A tryptophan on a largely helical face of the target, a DUF4254 domain-containing protein from Nocardia, offers its broad indole ring to the nanobody (VHH) whose variants are ranked here. Every structure and every effect on binding is computed, and none is measured.

The target sequence is: MLRSAHALAELHARRAELRDPLLLTEIDCRRGELVDDINEWVEQELPQHRNGASLHTESLGAVVDRMARSWVDANQAIDSDGPRSDKTHKHWYHLAELVDGYTDLVIDVAGGRRRLPEQ

The starting nanobody is: AVQLQASGGGFVQPGGSLRLSCAASGFTSSIYAMGWFRQAPGKEREFVSAIVFIFDGTYYADSVKGRFTISRDNSKNTVYLQMNSLRAEDTATYYCAAKTRLYGYLILEDKVSYWGQGTQVTVSS

Predicted structure:
Amino acid sequence: MLRSAHALAELHARRAELRDPLLLTEIDCRRGELVDDINEWVEQELPQHRNGASLHTESLGAVVDRMARSWVDANQAIDSDGPRSDKTHKHWYHLAELVDGYTDLVIDVAGGRRRLPEQ
Amino acid sequence: AVQLQASGGGFVQPGGSLRLSCAASGFTSSIYAMGWFRQAPGKEREFVSAIVFIFDGTYYADSVKGRFTISRDNSKNTVYLQMNSLRAEDTATYYCAAKTRLYGYLILEDKVSYWGQGTQVTVSS
């Protein structure tokens, strides 16, 4: 799972530099494969507690993909506008919200309070 | 009790190497980043290097790029700073730092959540 998350971040960084529709399609196809890999890991490794659990509507792979994009955006803001700019603060704040939501989701799923969509 | 335990400092000749380590313990909230600052006598504390845990993003001050490498233990709140090609100007007290909030200004001194005790690095001919 960790290797898939890092690969997603690398793909988002490459995607931001590209304009060719064929290359973008290839990147998006590879992102989809990595999202699927994460979702398969979830099915194998996390508890299947369904009694009273609330459904989270987005797969864990999709959550990680959004975090990876946000990570790239946040670092690009540092590079373009510096670490003290309003743009940098906004992007890093958004990333922090996604990371907190991911952490809470994983804790709740592991504790059986939430369940993820089946693939 | 929250602790950042830094170790690995010492005396070395120019061109030598040292490896610092910092172990975090007693934290009740997640650590999102750890790193190193340093302070030479009579100078202000300056950023050296940091690693952000969520994607293992690494950051270096220009003065140490290519010579220092930060890394972490995948399963623990422990970071390492491999210092190669050491120079006299690297002589300083090195402080481990940790952040428990992931807001902008990640590598800024005033946004550090916790500081460790310093470990002395001395590079002398």

Numbering is sequential along each chain and follows no antibody scheme. In the binder's CDR2, Val52, Ile54 and Phe55 gather around that tryptophan, target Trp71, while Tyr59 hydrogen-bonds to target Asn75. Tyr32 of CDR1 rests on target Val99. In CDR3, Leu102 covers target Leu95, Ala96 and Val99, and Tyr103, Tyr105 and Leu108 meet target Tyr93, Pro83 and Arg84, respectively.

The first design combines Tyr32His, Tyr59Val and Tyr105Leu, with no real difference in predicted complex formation. The pose shifts: His32 lies against target Thr103 instead of Val99, and Val59 and Leu105 settle on target Trp92, giving up the hydrogen bond to target Asn75 and the contact with its Pro83. New interactions, including a salt bridge from binder Arg101 to target Asp100, may offset these losses. The start remains the best design so far.

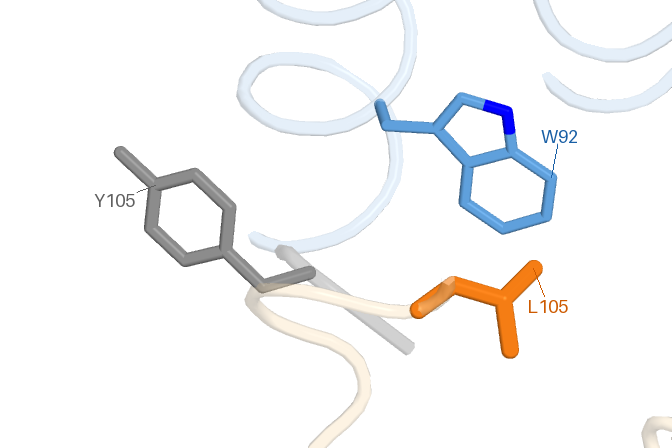
Tyr105Leu beside target Trp92, with the old binder laid onto the new pose, the old side chain in gray, the new in orange and the target in blue. The close-ups each come from a single predicted structure, whose polar contacts are dashed; the text follows the consensus of the predictions, so the two can differ.

With Tyr32Ser, Gly57Tyr and Leu108Asp, the binder is predicted to hold the target more loosely. No reliable pose emerges to show why. Serine may be too short to cover target Val99, or a tyrosine may crowd the spot where Gly57 grazes target Trp71.

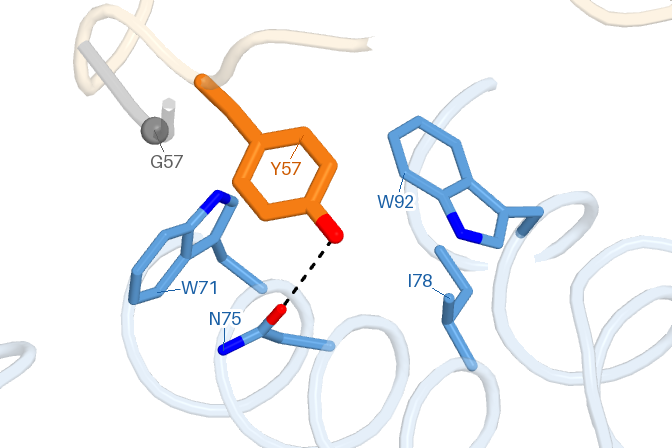
Gly57Tyr with target Trp71, Asn75, Ile78 and Trp92.

As for Asp56Tyr alone, the modelled binder ends up binding worse. The CDR2 aspartate only brushes target His6, yet the variant cannot be placed with confidence. So light a contact does not readily explain the loss.

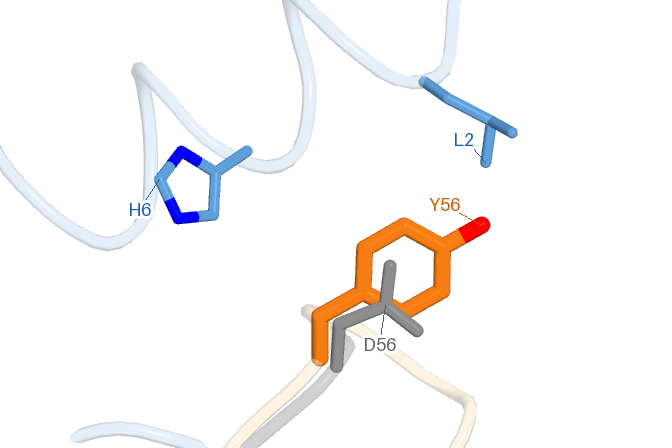
Asp56Tyr near target Leu2 and His6.

For Asp56Arg, Tyr59Ile and Tyr105Leu together, the computed verdict is strongly detrimental. The mutations reverse the charge beside target His6, remove the hydroxyl that bonds to target Asn75 and take a ring away from target Pro83, leaving the pose uncertain. The first design tolerates similar changes at binder positions 59 and 105, so suspicion falls on the arginine, although it is not tested alone.

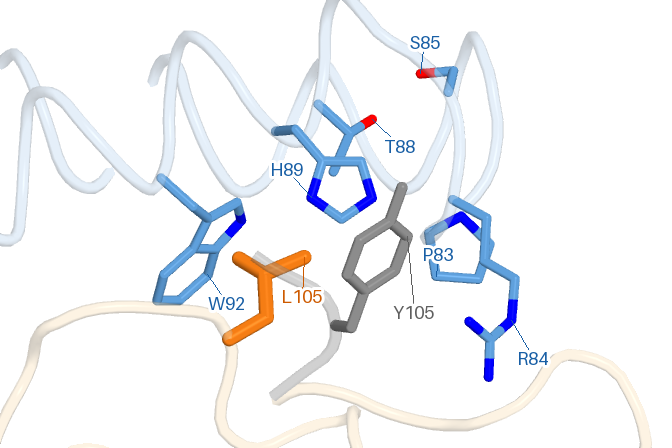
Tyr105Leu among target Pro83, Arg84, His89 and Trp92.

The predicted consequence of Tyr32Phe, Tyr59Leu and Leu102Lys for complex formation is a loss. The new contacts are unresolved, but lysine would bring a charge onto the nonpolar patch of target Leu95, Ala96 and Val99. Leucine at binder position 59 also cannot keep the side-chain hydrogen bond to target Asn75.

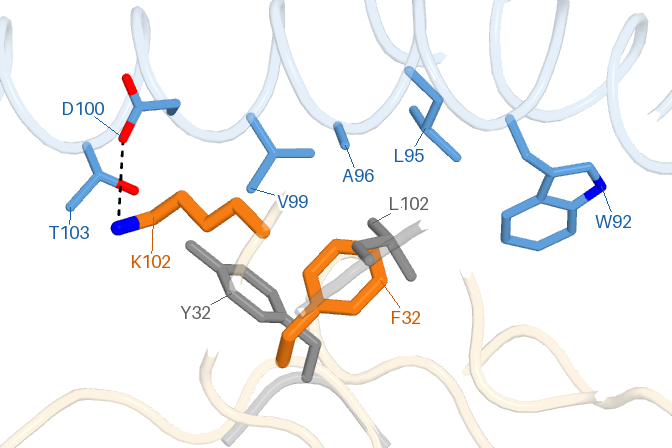
Tyr32Phe and Leu102Lys with target Leu95, Ala96, Val99 and their neighbours.

Carrying Tyr32Thr, Ile54Val and Phe55Leu, the binder is expected to bind far more loosely. In the start, Ile54 touches target Trp71, Leu95 and Val99, and Phe55 lies among target Ala5, Ala9, Ala68 and Trp71. Alanines leave room for a large ring, so smaller side chains plausibly underfill this surface, though no trustworthy pose confirms it.

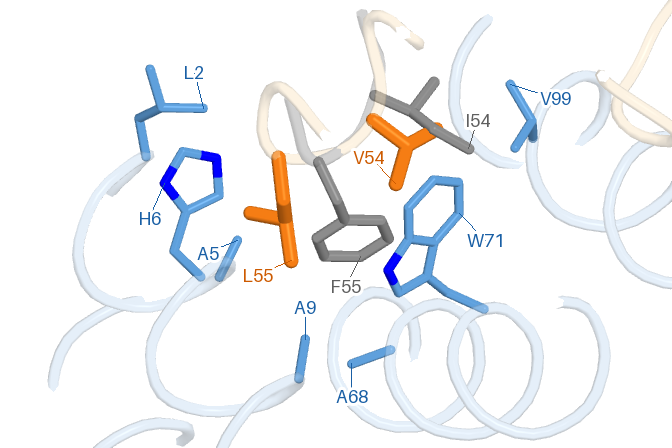
Phe55Leu and Ile54Val, laid onto the earlier pose, with target Ala5, Ala9, Ala68, Trp71 and Val99.

With Leu108Asp alone, predicted binding ends up about as good as before. Packing against target Arg84 gives way to a salt bridge with it, and binder Ile107 moves against that arginine as the pose shifts. The ion pair may only just repay the cost of stripping water from the charges. The mutation is not kept at this point.

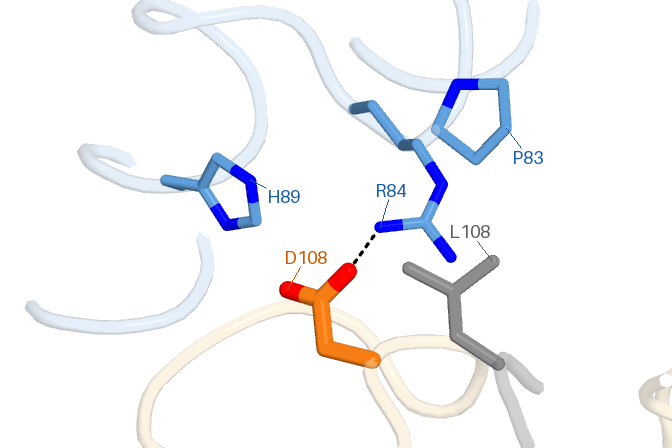
Leu108Asp with target Pro83, Arg84 and His89.

The Asp56Ile variant is computed to be strongly detrimental. A branched, nonpolar side chain replaces the aspartate at the edge of target His6, and no dependable pose results. Since tyrosine also fares poorly here, the aspartate may contribute through its charge or by shaping the CDR2 turn.

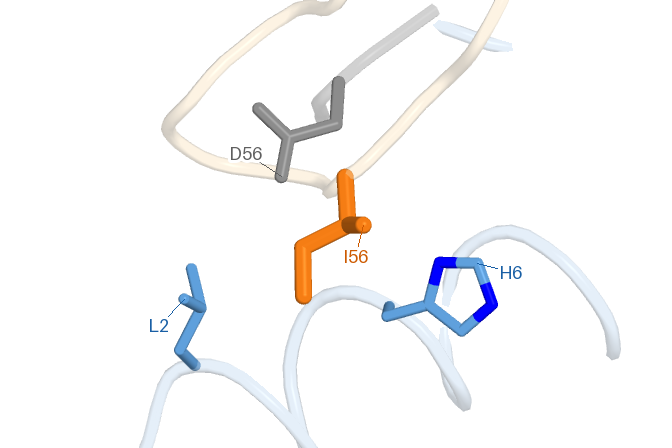
Asp56Ile near target Leu2 and His6.

Combining Asp56Lys, Tyr59Phe and Leu106Thr brings a large loss in predicted complex formation. Leu106 has no stable partner to lose, whereas the other mutations put a positive charge by target His6 and delete the hydroxyl directed at target Asn75. The geometry is undetermined, but the result agrees with the other replacements of binder Asp56.

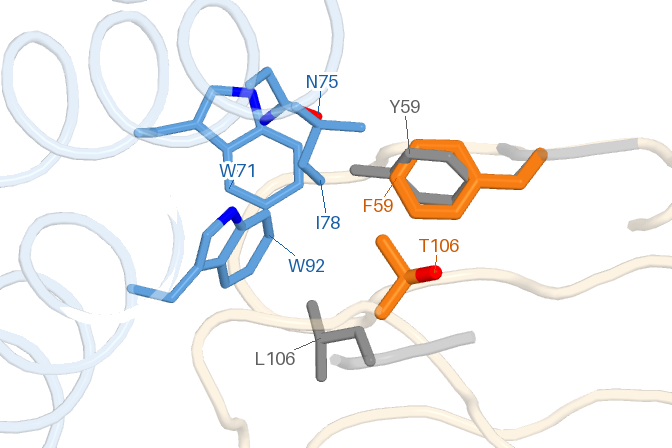
Tyr59Phe and Leu106Thr, laid onto the earlier pose, with target Trp71, Asn75, Ile78 and Trp92.

Given Asp56Gly, Tyr105Phe and Leu108Tyr, the binder attaches more loosely in the prediction. It finds no well-defined position on the target. Glycine may slacken CDR2 near target His6, but that effect cannot be separated from the changes facing target Pro83 and Arg84.

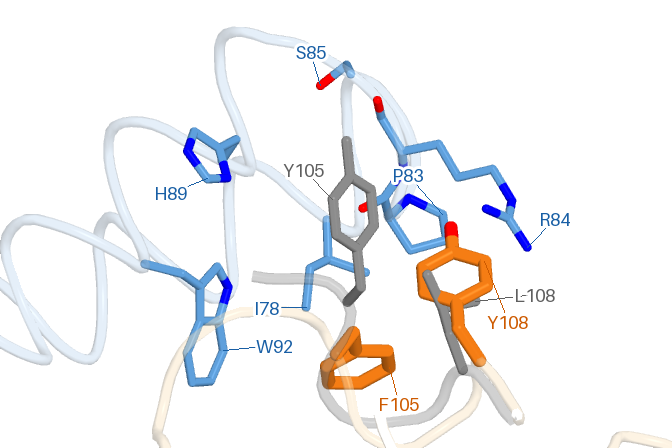
Tyr105Phe and Leu108Tyr, laid onto the earlier pose, with target Ile78, Pro83, Arg84 and Trp92.

As for Leu106Pro, the modelled binder ends up binding far better. The leucine makes no lasting contact, whereas the proline sits against target Trp92 in a shifted pose. Proline rings stack well on aromatic faces and also restrict the backbone, so the gain probably reflects both packing and a better organized CDR3. This becomes the best design so far.

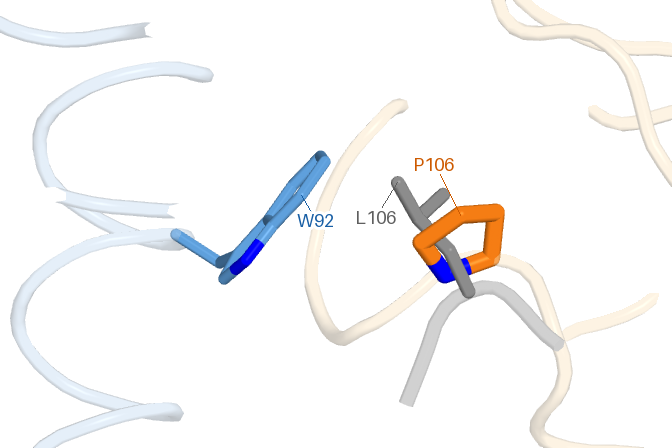
Leu106Pro with target Trp92.

On that background, the computed verdict on Tyr32Gln, Arg101Ser and Leu108Asp is beneficial. Gln32 keeps a hydrogen bond that the tyrosine now makes to target Thr103, but drops its contacts with target Val99 and Asp100. Ser101, replacing an unengaged arginine, skims target Asp100, and position 108 loses steady contact with target Arg84. The benefit may be indirect, since binder Val52 reaches target Trp92, the Leu102 backbone hydrogen-bonds to the same residue, and binder Tyr59 meets target Trp71. All three mutations are carried forward.

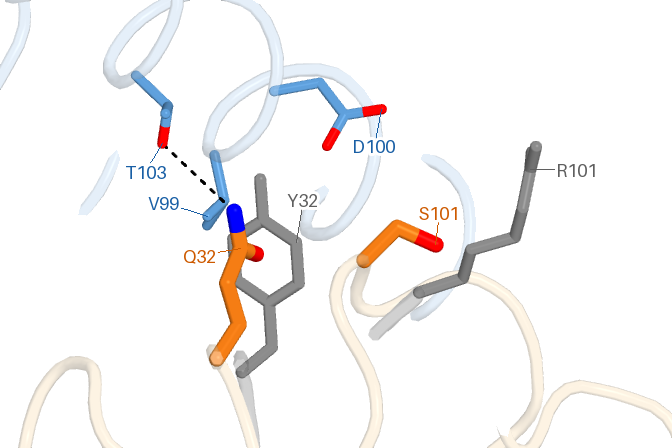
Tyr32Gln and Arg101Ser with target Val99, Asp100 and Thr103.

The consequence of Gly104Arg, Tyr105Arg and Pro106Ala is a large predicted loss against the best design so far. Neither Arg104 nor Ala106 holds a steady contact, so the proline's packing on target Trp92 disappears. Arg105 still lies on target Pro83 and Trp92 and bonds to the Pro83 backbone, but it leaves target Ile78 and brings a like charge near target Arg84. Lost packing and repulsion may both contribute.

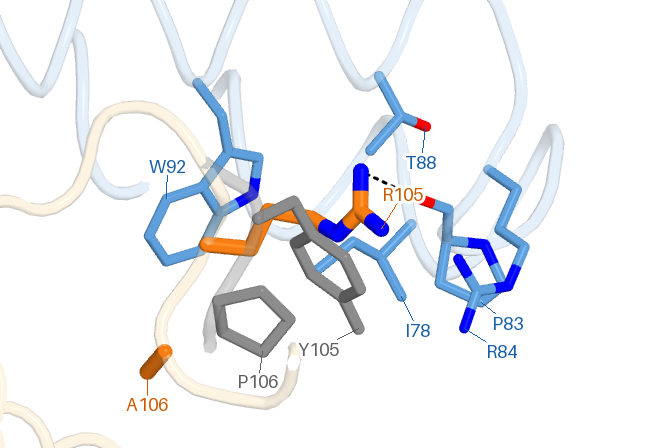
Tyr105Arg and Pro106Ala with target Ile78, Pro83, Arg84 and Trp92.

With Tyr59Lys, Ser101Met and Leu102Lys, the binder is expected to hold the target far more loosely. In the best design so far, Tyr59 spans target Trp71, Asn75, Ile78 and Trp92, and Leu102 covers target Ala96 and Val99. The variant has no credible pose, but burying lysines on these mostly nonpolar surfaces is likely to be costly.

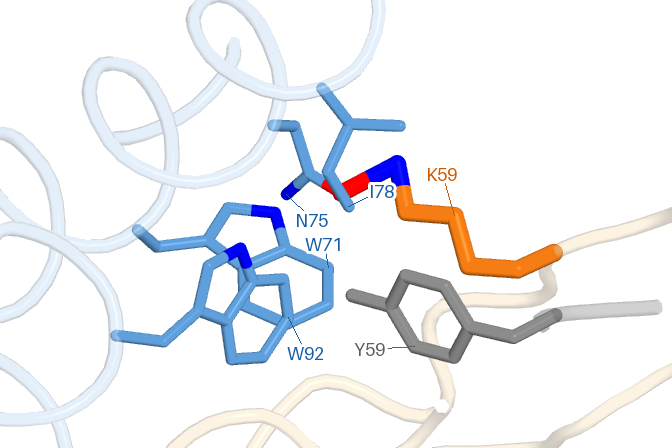
Tyr59Lys with target Trp71, Asn75, Ile78 and Trp92.

After Leu102Ile, Tyr103Met and Pro106Gly, predicted binding ends up worse. Ile102 still covers the nonpolar patch but lacks the backbone hydrogen bond to target Trp92. Met103 keeps target Tyr93 and Ala96 while losing Glu97 and Asp100. Gly106 gives up the contact with target Trp92 and probably loosens the loop, consistent with the design containing alanine there.

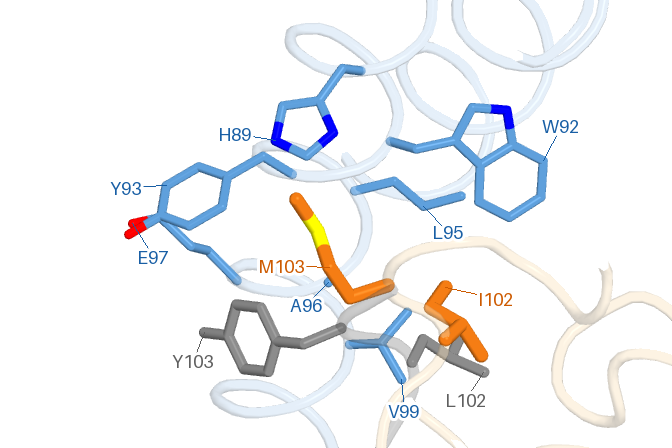
Leu102Ile and Tyr103Met with target Trp92, Tyr93, Leu95, Ala96, Glu97 and Val99.

The design with Val52Asn, Tyr59Phe and Ser101Leu is computed to be strongly detrimental. Polar Asn52 stays on target Trp71 but leaves Trp92, while Phe59 touches both tryptophans but loses target Ile78 and the hydrogen bond to Asn75. Leu101, like the serine, hardly reaches target Asp100. Binder Ile54 also comes away from target Met67 and Trp71, suggesting that CDR2 as a whole sits less well.

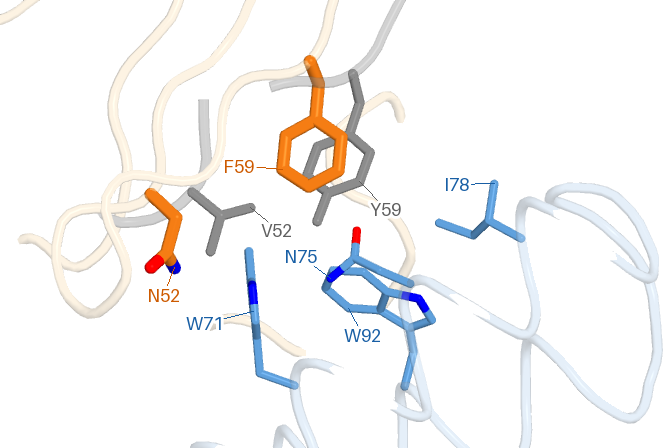
Tyr59Phe and Val52Asn with target Trp71, Asn75, Ile78 and Trp92.

For Tyr103Phe, Gly104Arg and Tyr105Pro, the predicted effect on complex formation is a gain. Phe103 retains target Tyr93 and Ala96 and leaves the acidic Glu97 and Asp100. Arg104 leans on target His89, where glycine only grazes target Trp92, and Pro105 preserves the tyrosine's contacts with target Ile78, Pro83 and Trp92. Elsewhere, binder Gln32 switches its hydrogen bond to target Asp100, and Leu102 trades its backbone bond to target Trp92 for packing. Consecutive prolines may stiffen CDR3 in a suitable shape, though no mutation is isolated. The three together give the new best design so far.

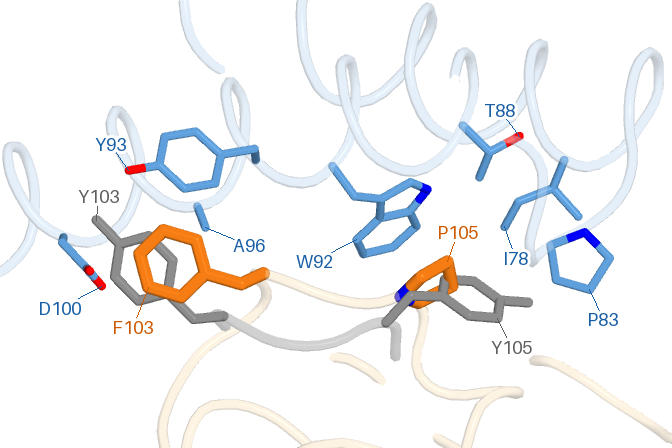
Tyr103Phe and Tyr105Pro with target Ile78, Pro83, Trp92, Tyr93 and Ala96.

With Leu102Lys alone, this binder is predicted to bind far more loosely. The leucine lies among target Trp92, Ala96 and Val99, and the lysine variant cannot be positioned reliably. This supports the inference from the earlier combinations that the patch does not accept a buried positive charge.

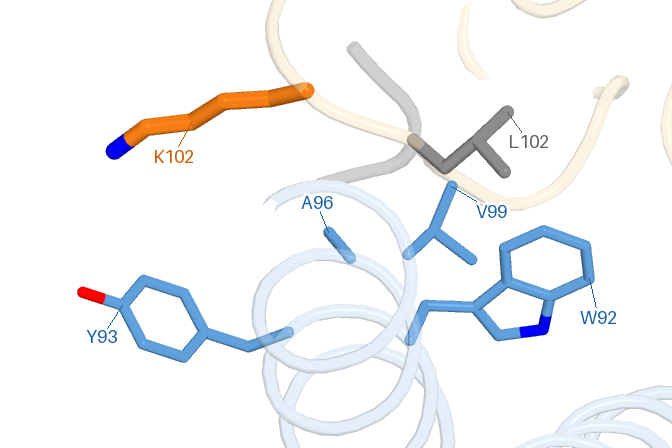
Leu102Lys, laid onto the earlier pose, with target Trp92, Tyr93, Ala96 and Val99.

The best design overall therefore keeps Leu102 and carries Tyr32Gln, Arg101Ser, Tyr103Phe, Gly104Arg, Tyr105Pro, Leu106Pro and Leu108Asp. It ranks far above the start in predicted binding, and its interface is modelled with confidence.

Its sequence is: AVQLQASGGGFVQPGGSLRLSCAASGFTSSIQAMGWFRQAPGKEREFVSAIVFIFDGTYYADSVKGRFTISRDNSKNTVYLQMNSLRAEDTATYYCAAKTSLFRPPIDEDKVSYWGQGTQVTVSS

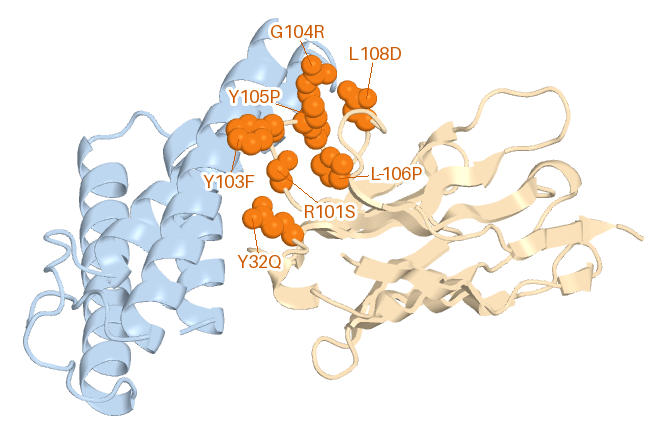
The whole final complex, with the target in pale blue, the binder in pale orange and the side chains that differ from the start as orange spheres.

The predictions favor a binder that covers both target Trp71 and Trp92 with nonpolar side chains. In CDR2, this means Val52, Ile54 and a large ring at position 55 around target Trp71, a tyrosine at 59 to hydrogen-bond to target Asn75, and an aspartate at 56 beside target His6. In CDR3, proline at 106 against target Trp92 is the clearest single gain. It is accompanied by leucine at 102 on target Ala96 and Val99, an aromatic ring at 103 on target Tyr93, and proline at 105 by target Ile78 and Pro83.

Polar residues appear to suit the margins, where binder Gln32, Arg104 and Asp108 meet target Asp100, His89 and Arg84, although none is shown to help alone. The predictions most directly disfavor replacing binder Asp56 or putting lysine at 102. On the evidence of combined mutations, they also argue against shrinking binder positions 54 and 55, placing asparagine at 52 or lysine at 59, bringing a positive charge near target Arg84, and giving up the proline at 106.